Editing a nanobody against a Brevundimonas putative addiction module antidote protein

The target is a putative addiction module antidote protein from Brevundimonas, or possibly one domain of it: MSGLGITIFDPAEALTDPECMAAYVDVVAEEAGDDAGEILGALGIAVRASGSATAVAMRAGLTLEELETALAKGAEPSFEAVLKIARGLGIRIRFAAKNDVRTGKGYG

The starting binder is a nanobody (VHH): QVQLVESGGGMVQPGGSLRLSCAASGFTFSFNIMHWVRRAPGKGPEWVSTIFPMGLIISYADSVEGRFTISRDNAKNTLYLQMNSLKPEDTALYYCAKEDNRVLSGEIDYWGQGTQVTVSS

In silico complex, binder last:
């Protein structure tokens, strides 16, 4: 909690593999519809869960400031920036039809 | 309008247990990092515990680890703190808090009015 002058938490342990981060972003993308801000927020959560925003920025080819700016409230990052952030997280973007064929007939 | 309403506080003896709840509304609870923060009489805020969406991270302050358990129920938009083996030093006003997902340094943007926990003989 930077605004209160105390540390909110310390993610001392390696926390999240890329599959868990991708699953979370995918859930938000499915539920958020056209709300890009919610999806950018989910990428921010994934960056936090990775344990090092600096490491994500480095792998993405961005400075930490560029990463923070891209994910800030009101930001309109390019699609290229989003792709770089995803790569920095170790995840990739895949597209699916709204009626996912894996669930199209109610098969469990 | 974001609202966070804590409940479940009370008076207990040392060694006792309480379960705090925080009812959330006005935002997508399941997408948000949530915290418990406490303020003892005459002291500043102290971070207690954090839970990420989908349990991606759960973390505790050293002073409470092993005794407190944070959890969430997204279907009910409710955050919980199970407090066991309570000590007099756990006496505080306990706040539920929400981060702004768009700030990577972890800024709190809302918290509730708090629920009082008093641990004394």
């Amino acid at each position: 909690m930077s605004g209160l002058g105390i540390t909110i938490f310390d993610p001392a342990e390696a926390l999240t593999d890329p599959e868990c981060m991708a699953a979370y972003v995918d859930v938000v993308a499915e539920e958020a519809g056209d709300d890009a801000g919610e999806i950018l927020g989910a990428l921010g959560i994934a960056v936090r869960a990775s344990g090092s925003a600096t490491a994500v920025a480095m792998r993405a080819g961005l400075t930490l400031e560029e990463l923070e700016t891209a994910l800030a409230k009101g930001a309109e990052p390019s699609f290229e920036a989003v792709l770089k952030i995803a790569r920095g997280l170790g995840i990739r973007i895949r597209f699916a039809a709204k009626n996912d064929v894996r669930t199209g007939k109610g098969y469990g | 309008q974001v609202q966070l309403v804590e409940s479940g506080g009370g008076m207990v003896q040392p060694g006792g247990s309480l379960r705090l709840s925080c009812a959330a509304s006005g935002f997508t609870f399941s997408f948000n990092i949530m915290h418990w923060v406490r303020r003892a009489p005459g002291k500043g805020p102290e971070w207690v515990s954090t839970i990420f969406p989908m349990g991606l991270i759960i973390s505790y302050a050293d002073s409470v680890e092993g005794r407190f358990t944070i959890s969430r129920d997204n279907a009910k938009n409710t955050l919980y703190l199970q407090m066991n083996s309570l000590k007099p030093e756990d006496t505080a006003l306990y706040y539920c808090a929400k981060e702004d997902n768009r700030v990577l340094s972890g800024e709190i943007d809302y918290w509730g009015q708090g629920t009082q926990v008093t641990v004394s003989s």

The site is mostly helical. The target offers hydrophobic side chains such as Y24, V28, I45, V47 and L71, charged ones such as E31, E38 and R48, and an N-terminal loop carrying I8 and F9. All structures and outcomes here are computed, and none has been measured at the bench. Residues are numbered sequentially along each chain, not by an antibody scheme. Edits are always in the binder, and each variant is compared with its parent, the best design so far.

The first variant is I33V/P53N. I33 in CDR1 and P53 in CDR2 both rest on target I45, and P53 also meets target Y24. It ranks far lower than the parent, with no reliable bound structure. Trimming one hydrophobic side chain and making the other polar plausibly leaves I45 poorly covered.

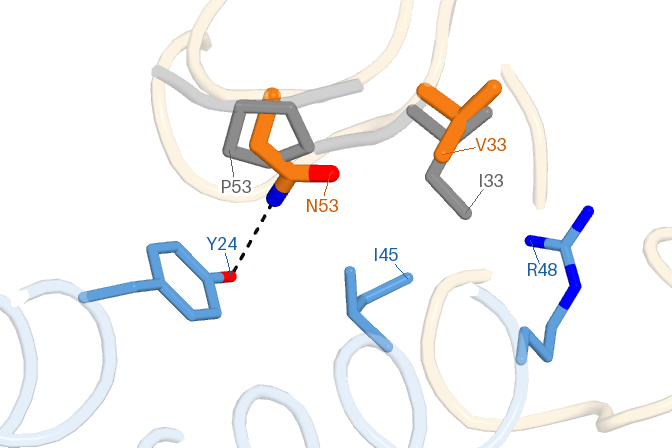
P53N and I33V near target Y24, I45 and R48, with old side chains in gray, new ones in orange and target residues in blue. These views use one predicted model apiece and draw its polar contacts as dashes; the text counts only contacts that most of the models share.

M54S/E99F changes a CDR2 methionine lying against target Y24 and V27, and a CDR3 glutamate that forms a salt bridge with target R48. The modelled interaction gets much weaker, and the binder's placement becomes uncertain. Losing the charge pair or the methionine's packing could be the cause, as the two edits are not separated.

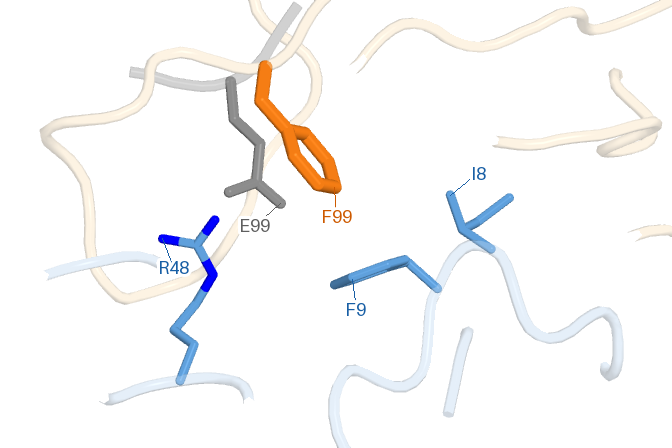
E99F with target I8, F9 and R48.

R102Q/L104E sits in CDR3. R102 hydrogen-bonds to the backbone of target L71 and A72, while L104 nestles among target G44, V47, L67, E68 and L71. The variant scores far below the parent and gives no dependable complex. A carboxylate is probably costly in that largely nonpolar pocket, especially beside target E68.

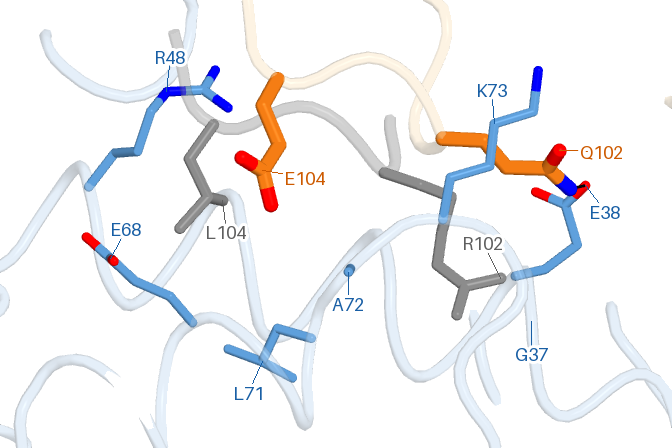
R102Q and L104E with target R48, E68, L71, A72 and K73.

In CDR1, T28K/I33M replaces a threonine hydrogen-bonded to target E38 and the isoleucine on target I45. It ranks much lower, with no trustworthy contacts to inspect. Lysine could in principle pair with E38, so suspicion falls on the flexible methionine, but either edit could be responsible.

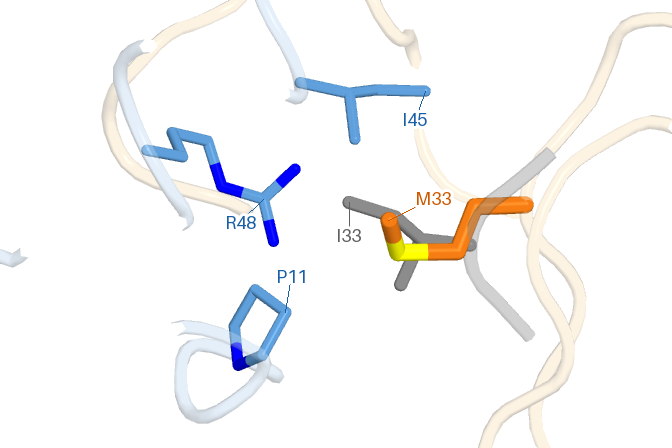
I33M with target P11, I45 and R48.

F31Y adds a hydroxyl to a CDR1 ring that lies on target V28 and E38. The modelled interaction gets stronger, and this variant becomes the parent. Y31 keeps that packing and gains a hydrogen bond to target E31, the likely source of the improvement. Elsewhere, binder I33 now reaches target R48, while a few contacts drop out, including the bond from binder T28 to target E38.

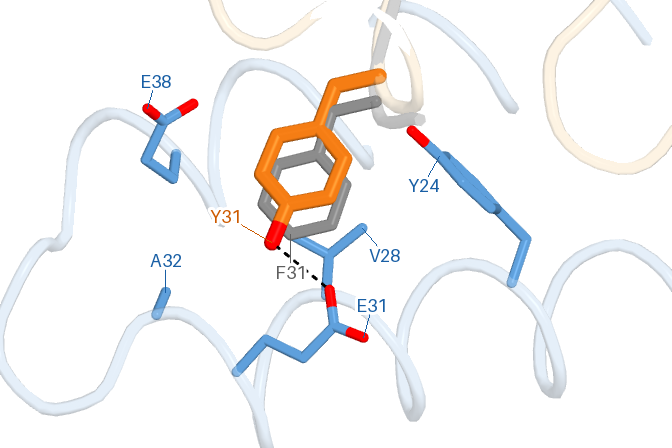
F31Y with target Y24, V28, E31 and E38.

Next is T50V/R102Y. T50 in CDR2 touches target F9, and R102 lies along target L40, A72 and K73 while bonding to the backbone of L71 and A72. The pair scores above the parent, and both edits carry forward. V50 stays on F9, and Y102 contacts target G41, A72 and K73 and hydrogen-bonds to the backbone of target G37. Binder L56 and I57 also pick up target A49 and F9, respectively. A methyl may suit F9 better than a hydroxyl, and a flat ring may fit well over glycine, but neither edit can take the credit alone.

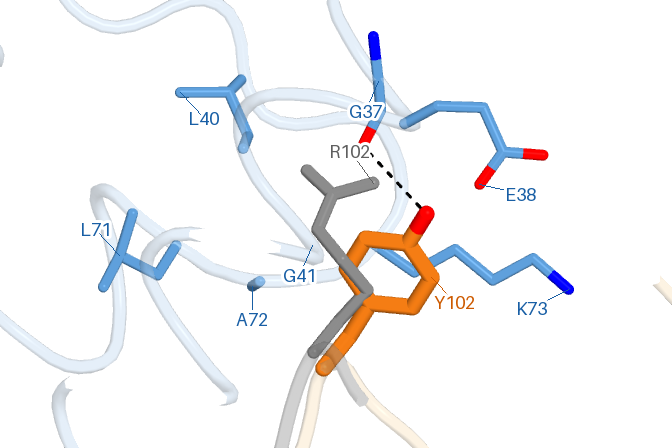
R102Y with target G37, G41, L71, A72 and K73.

I57G/L104F removes a CDR2 side chain that touches target F9, A14 and A49, and enlarges the leucine in the pocket by target V47 and L71. The result ranks far lower. G57 only grazes target L15, and F104 reaches target A53 but loses G44. The ring may be too bulky to sit as leucine does, although the glycine could contribute.

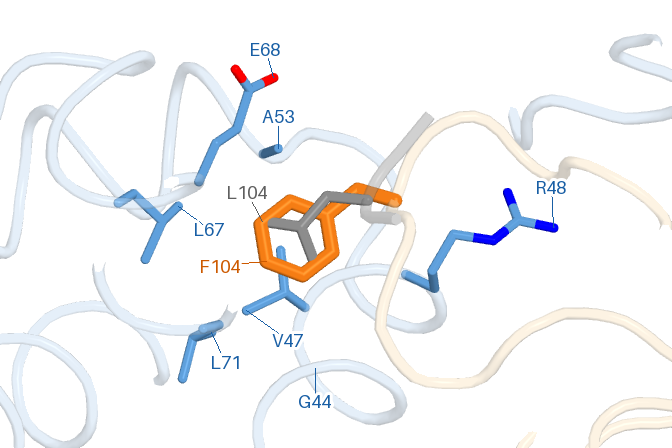
L104F with target G44, V47, A53, L67 and L71.

S30T/L104Y pairs another ring in that leucine's pocket with an edit to a CDR1 serine that just brushes target Y24. The modelled interaction is much weaker. T30 makes no lasting contact, while Y104 enters the pocket and bonds to the backbone of target L71. However, binder Y31 loses a backbone hydrogen bond to target Y24, and binder Y102 loses its bond to target G37. Accommodating the ring may disturb the rest of the interface.

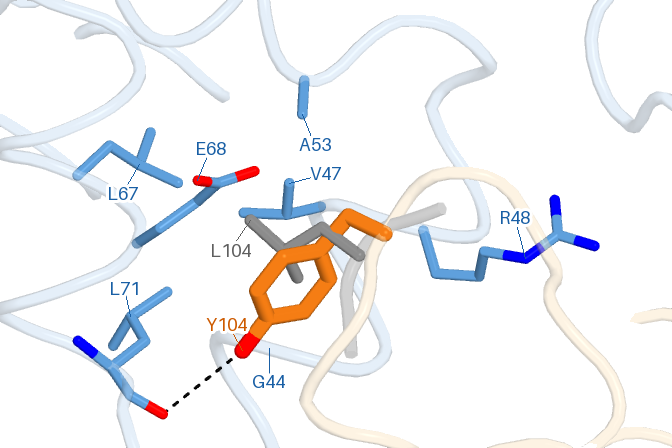
L104Y with target G44, V47, A53, E68 and L71.

Y31D/Y102F replaces the tyrosines that hydrogen-bond to target E31 and G37, respectively. It scores far below the parent, and the binder docks differently. D31 hardly reaches target T54, and F102 has no consistent partner. Aspartate is probably unwelcome near target E31 and E38, and phenylalanine lacks the hydroxyl for the G37 bond.

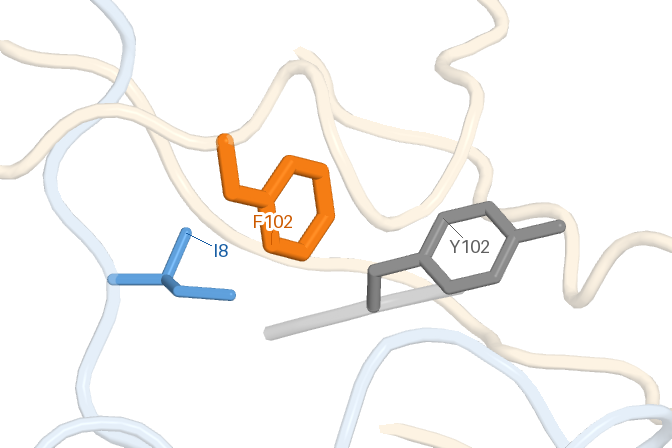
Y102F with target I8, the old binder superimposed on the new pose.

Y31H/Y102M revisits the same tyrosines, one on target V28 and E38, the other on target G41, A72 and K73. This variant ranks far lower, and no clear binding mode emerges. Histidine's shorter reach and methionine's lack of a ring or hydroxyl may each matter.

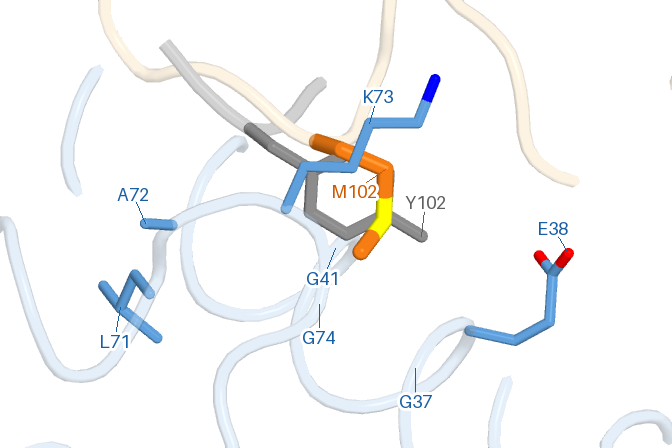
Y102M with target G37, G41, A72 and K73.

With Y102D/L104V, the ring over target G41 becomes an acid and the leucine against target V47 and L71 gets shorter. The modelled interaction weakens sharply, leaving the complex poorly defined. Aspartate presumably cannot replace the ring's packing, and valine may not reach far enough into the pocket.

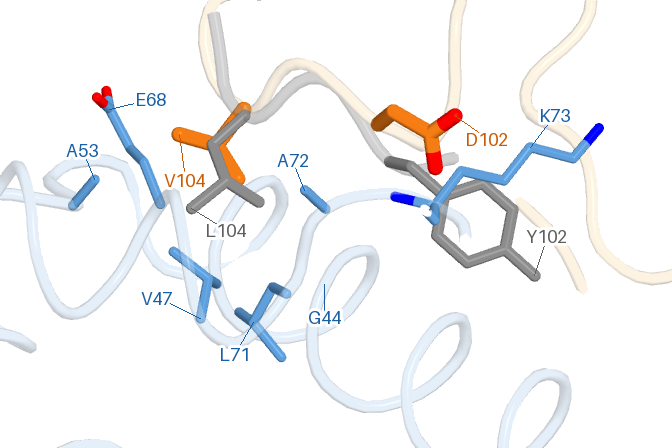
L104V and Y102D with target V47, E68, L71, A72 and K73.

Y102V/I108L alters the tyrosine bonded to target G37 and a CDR3 isoleucine that touches target I8. It scores far below the parent, without a credible docked position. Losing the ring and hydroxyl is the bigger chemical change and the likelier cause, though I108L is not tested alone.

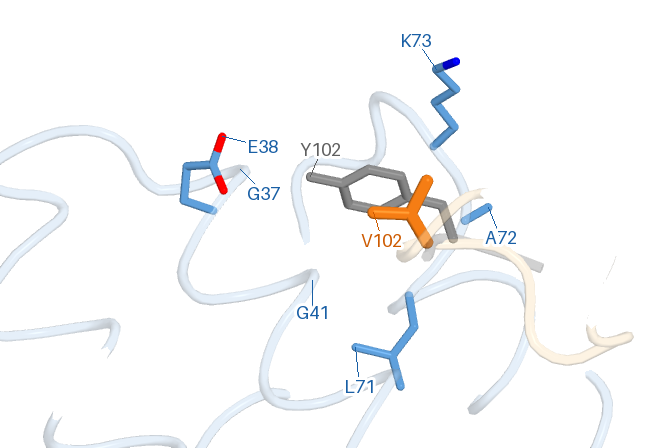
Y102V with target G37, G41, A72 and K73.

E107K reverses the charge of a CDR3 residue that only skims target I8. The variant ranks far lower and cannot be placed reliably. The contacts do not explain this, though an effect on loop shape is possible.

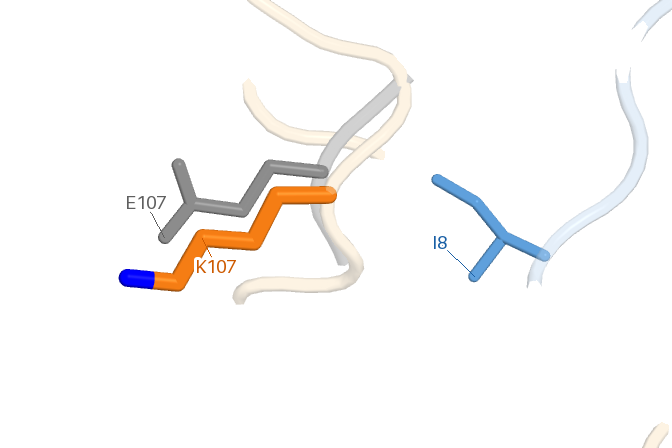
E107K with target I8, the variant superimposed on the earlier design's pose.

M54G removes the CDR2 side chain lying on target A23, Y24 and V27. The modelled interaction gets much weaker, with no convincing bound arrangement. In this parent, lost packing or added flexibility may be to blame.

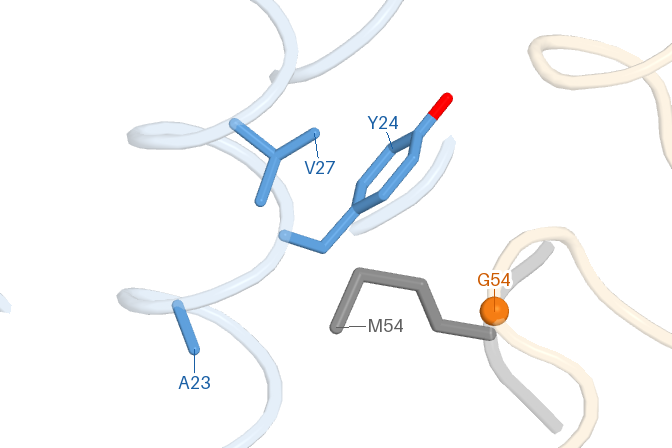
M54G with target A23, Y24 and V27, the variant superimposed on the earlier design's pose.

L104R puts arginine in place of the leucine surrounded by target G44, V47, L67, E68 and L71. It scores far below the parent, and the bound structure is too uncertain to read. Since this edit comes alone, the drop belongs to position 104. Even with target E68 nearby as a possible partner, a long, charged side chain probably fits this mostly nonpolar pocket poorly.

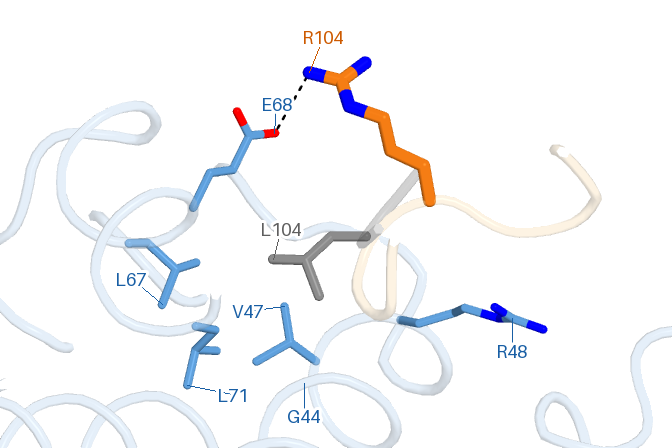
L104R with target G44, V47, R48, L67, E68 and L71.

M54G/I57G removes two CDR2 side chains, the methionine on target A23, Y24 and V27 and the isoleucine on target F9, A14 and A49. The combination ranks higher and becomes the parent. G54 and G57 make only glancing contact with target Y24 and L15, respectively. Binder F52 trades target F9 for L15, and binder H35 now meets F9. Since M54G alone scores far below the same parent, its effect depends on position 57. Perhaps two glycines let CDR2 settle in a way that one cannot.

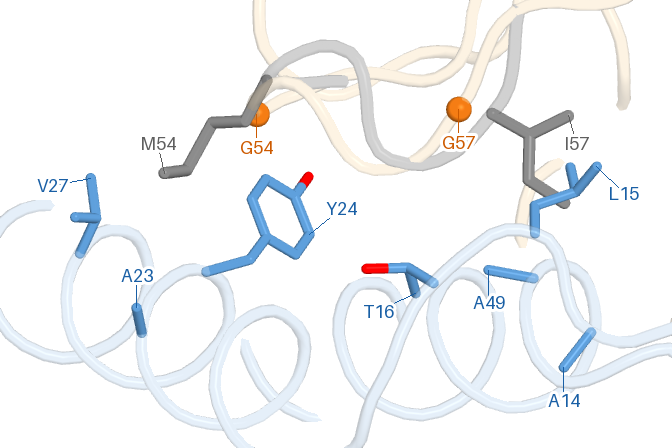
I57G and M54G with target A14, L15, A23, Y24, V27 and A49.

T28H/L104Y changes a CDR1 threonine that now scarcely reaches target E38, along with the leucine among target G44, V47, L67, E68 and L71. The modelled interaction gets much weaker. H28 finds no consistent partner, and Y104 keeps target V47, E68 and L71 but loses G44 and L67. Binder H35 also comes away from target F9. A poor fit for the larger ring is the likelier reason, though T28H may share the blame.

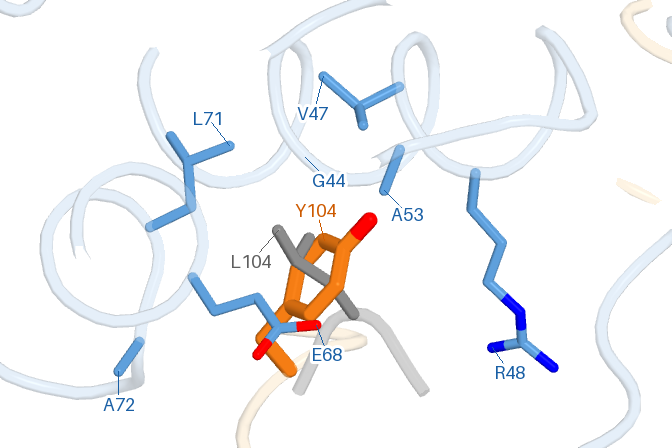
L104Y with target G44, V47, E68 and L71.

F52S/L104Y combines that same leucine replacement with an edit to the CDR2 ring resting on target L15, R48 and A49. It ranks far lower than the parent, and no well-defined complex results. Serine probably leaves much of that patch uncovered, and tyrosine may again crowd the pocket, but their shares cannot be told apart.

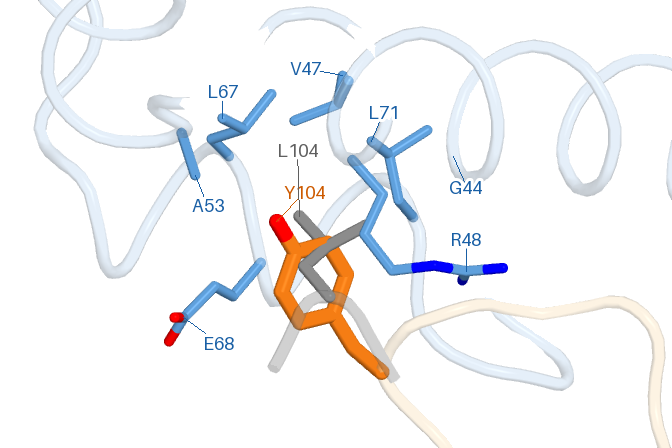
L104Y with target G44, V47, R48, L67, E68 and L71.

The best design overall is the M54G/I57G variant, which carries F31Y/T50V/M54G/I57G/R102Y relative to the starting nanobody. It ranks far higher than the start, and its interface is predicted with confidence. Its sequence is: QVQLVESGGGMVQPGGSLRLSCAASGFTFSYNIMHWVRRAPGKGPEWVSVIFPGGLGISYADSVEGRFTISRDNAKNTLYLQMNSLKPEDTALYYCAKEDNYVLSGEIDYWGQGTQVTVSS

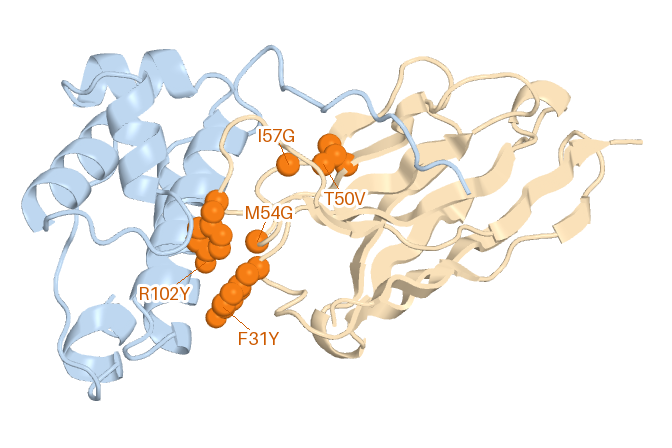
The whole final complex, with the target in pale blue, the binder in pale orange and the side chains that differ from the start as orange spheres.

Against this target, the predictions favor a broad hydrophobic face with a few well-placed polar groups. In CDR3, that means leucine at 104 for the pocket around target V47, L67 and L71, and glutamate at 99 to pair with target R48. Tyrosine is favored at binder positions 31 and 102, where it both packs and hydrogen-bonds, to target E31 and the G37 backbone respectively. Binder I33 and P53 cover target I45, binder F52 spans target L15, R48 and A49, and binder H35, W47, V50 and S59 gather around target F9. Glycines at binder positions 54 and 57 are favored as a pair.

The predictions argue against M54G by itself, lysine at 107 and arginine at 104. Every other replacement tried for L104, whether acidic, shorter or aromatic, also ranks far lower, as does every variant that replaces binder Y31, I33, F52, P53, E99 or Y102. Those all come with a second edit, so the evidence for each position is less direct, but the safer choice is to keep these side chains.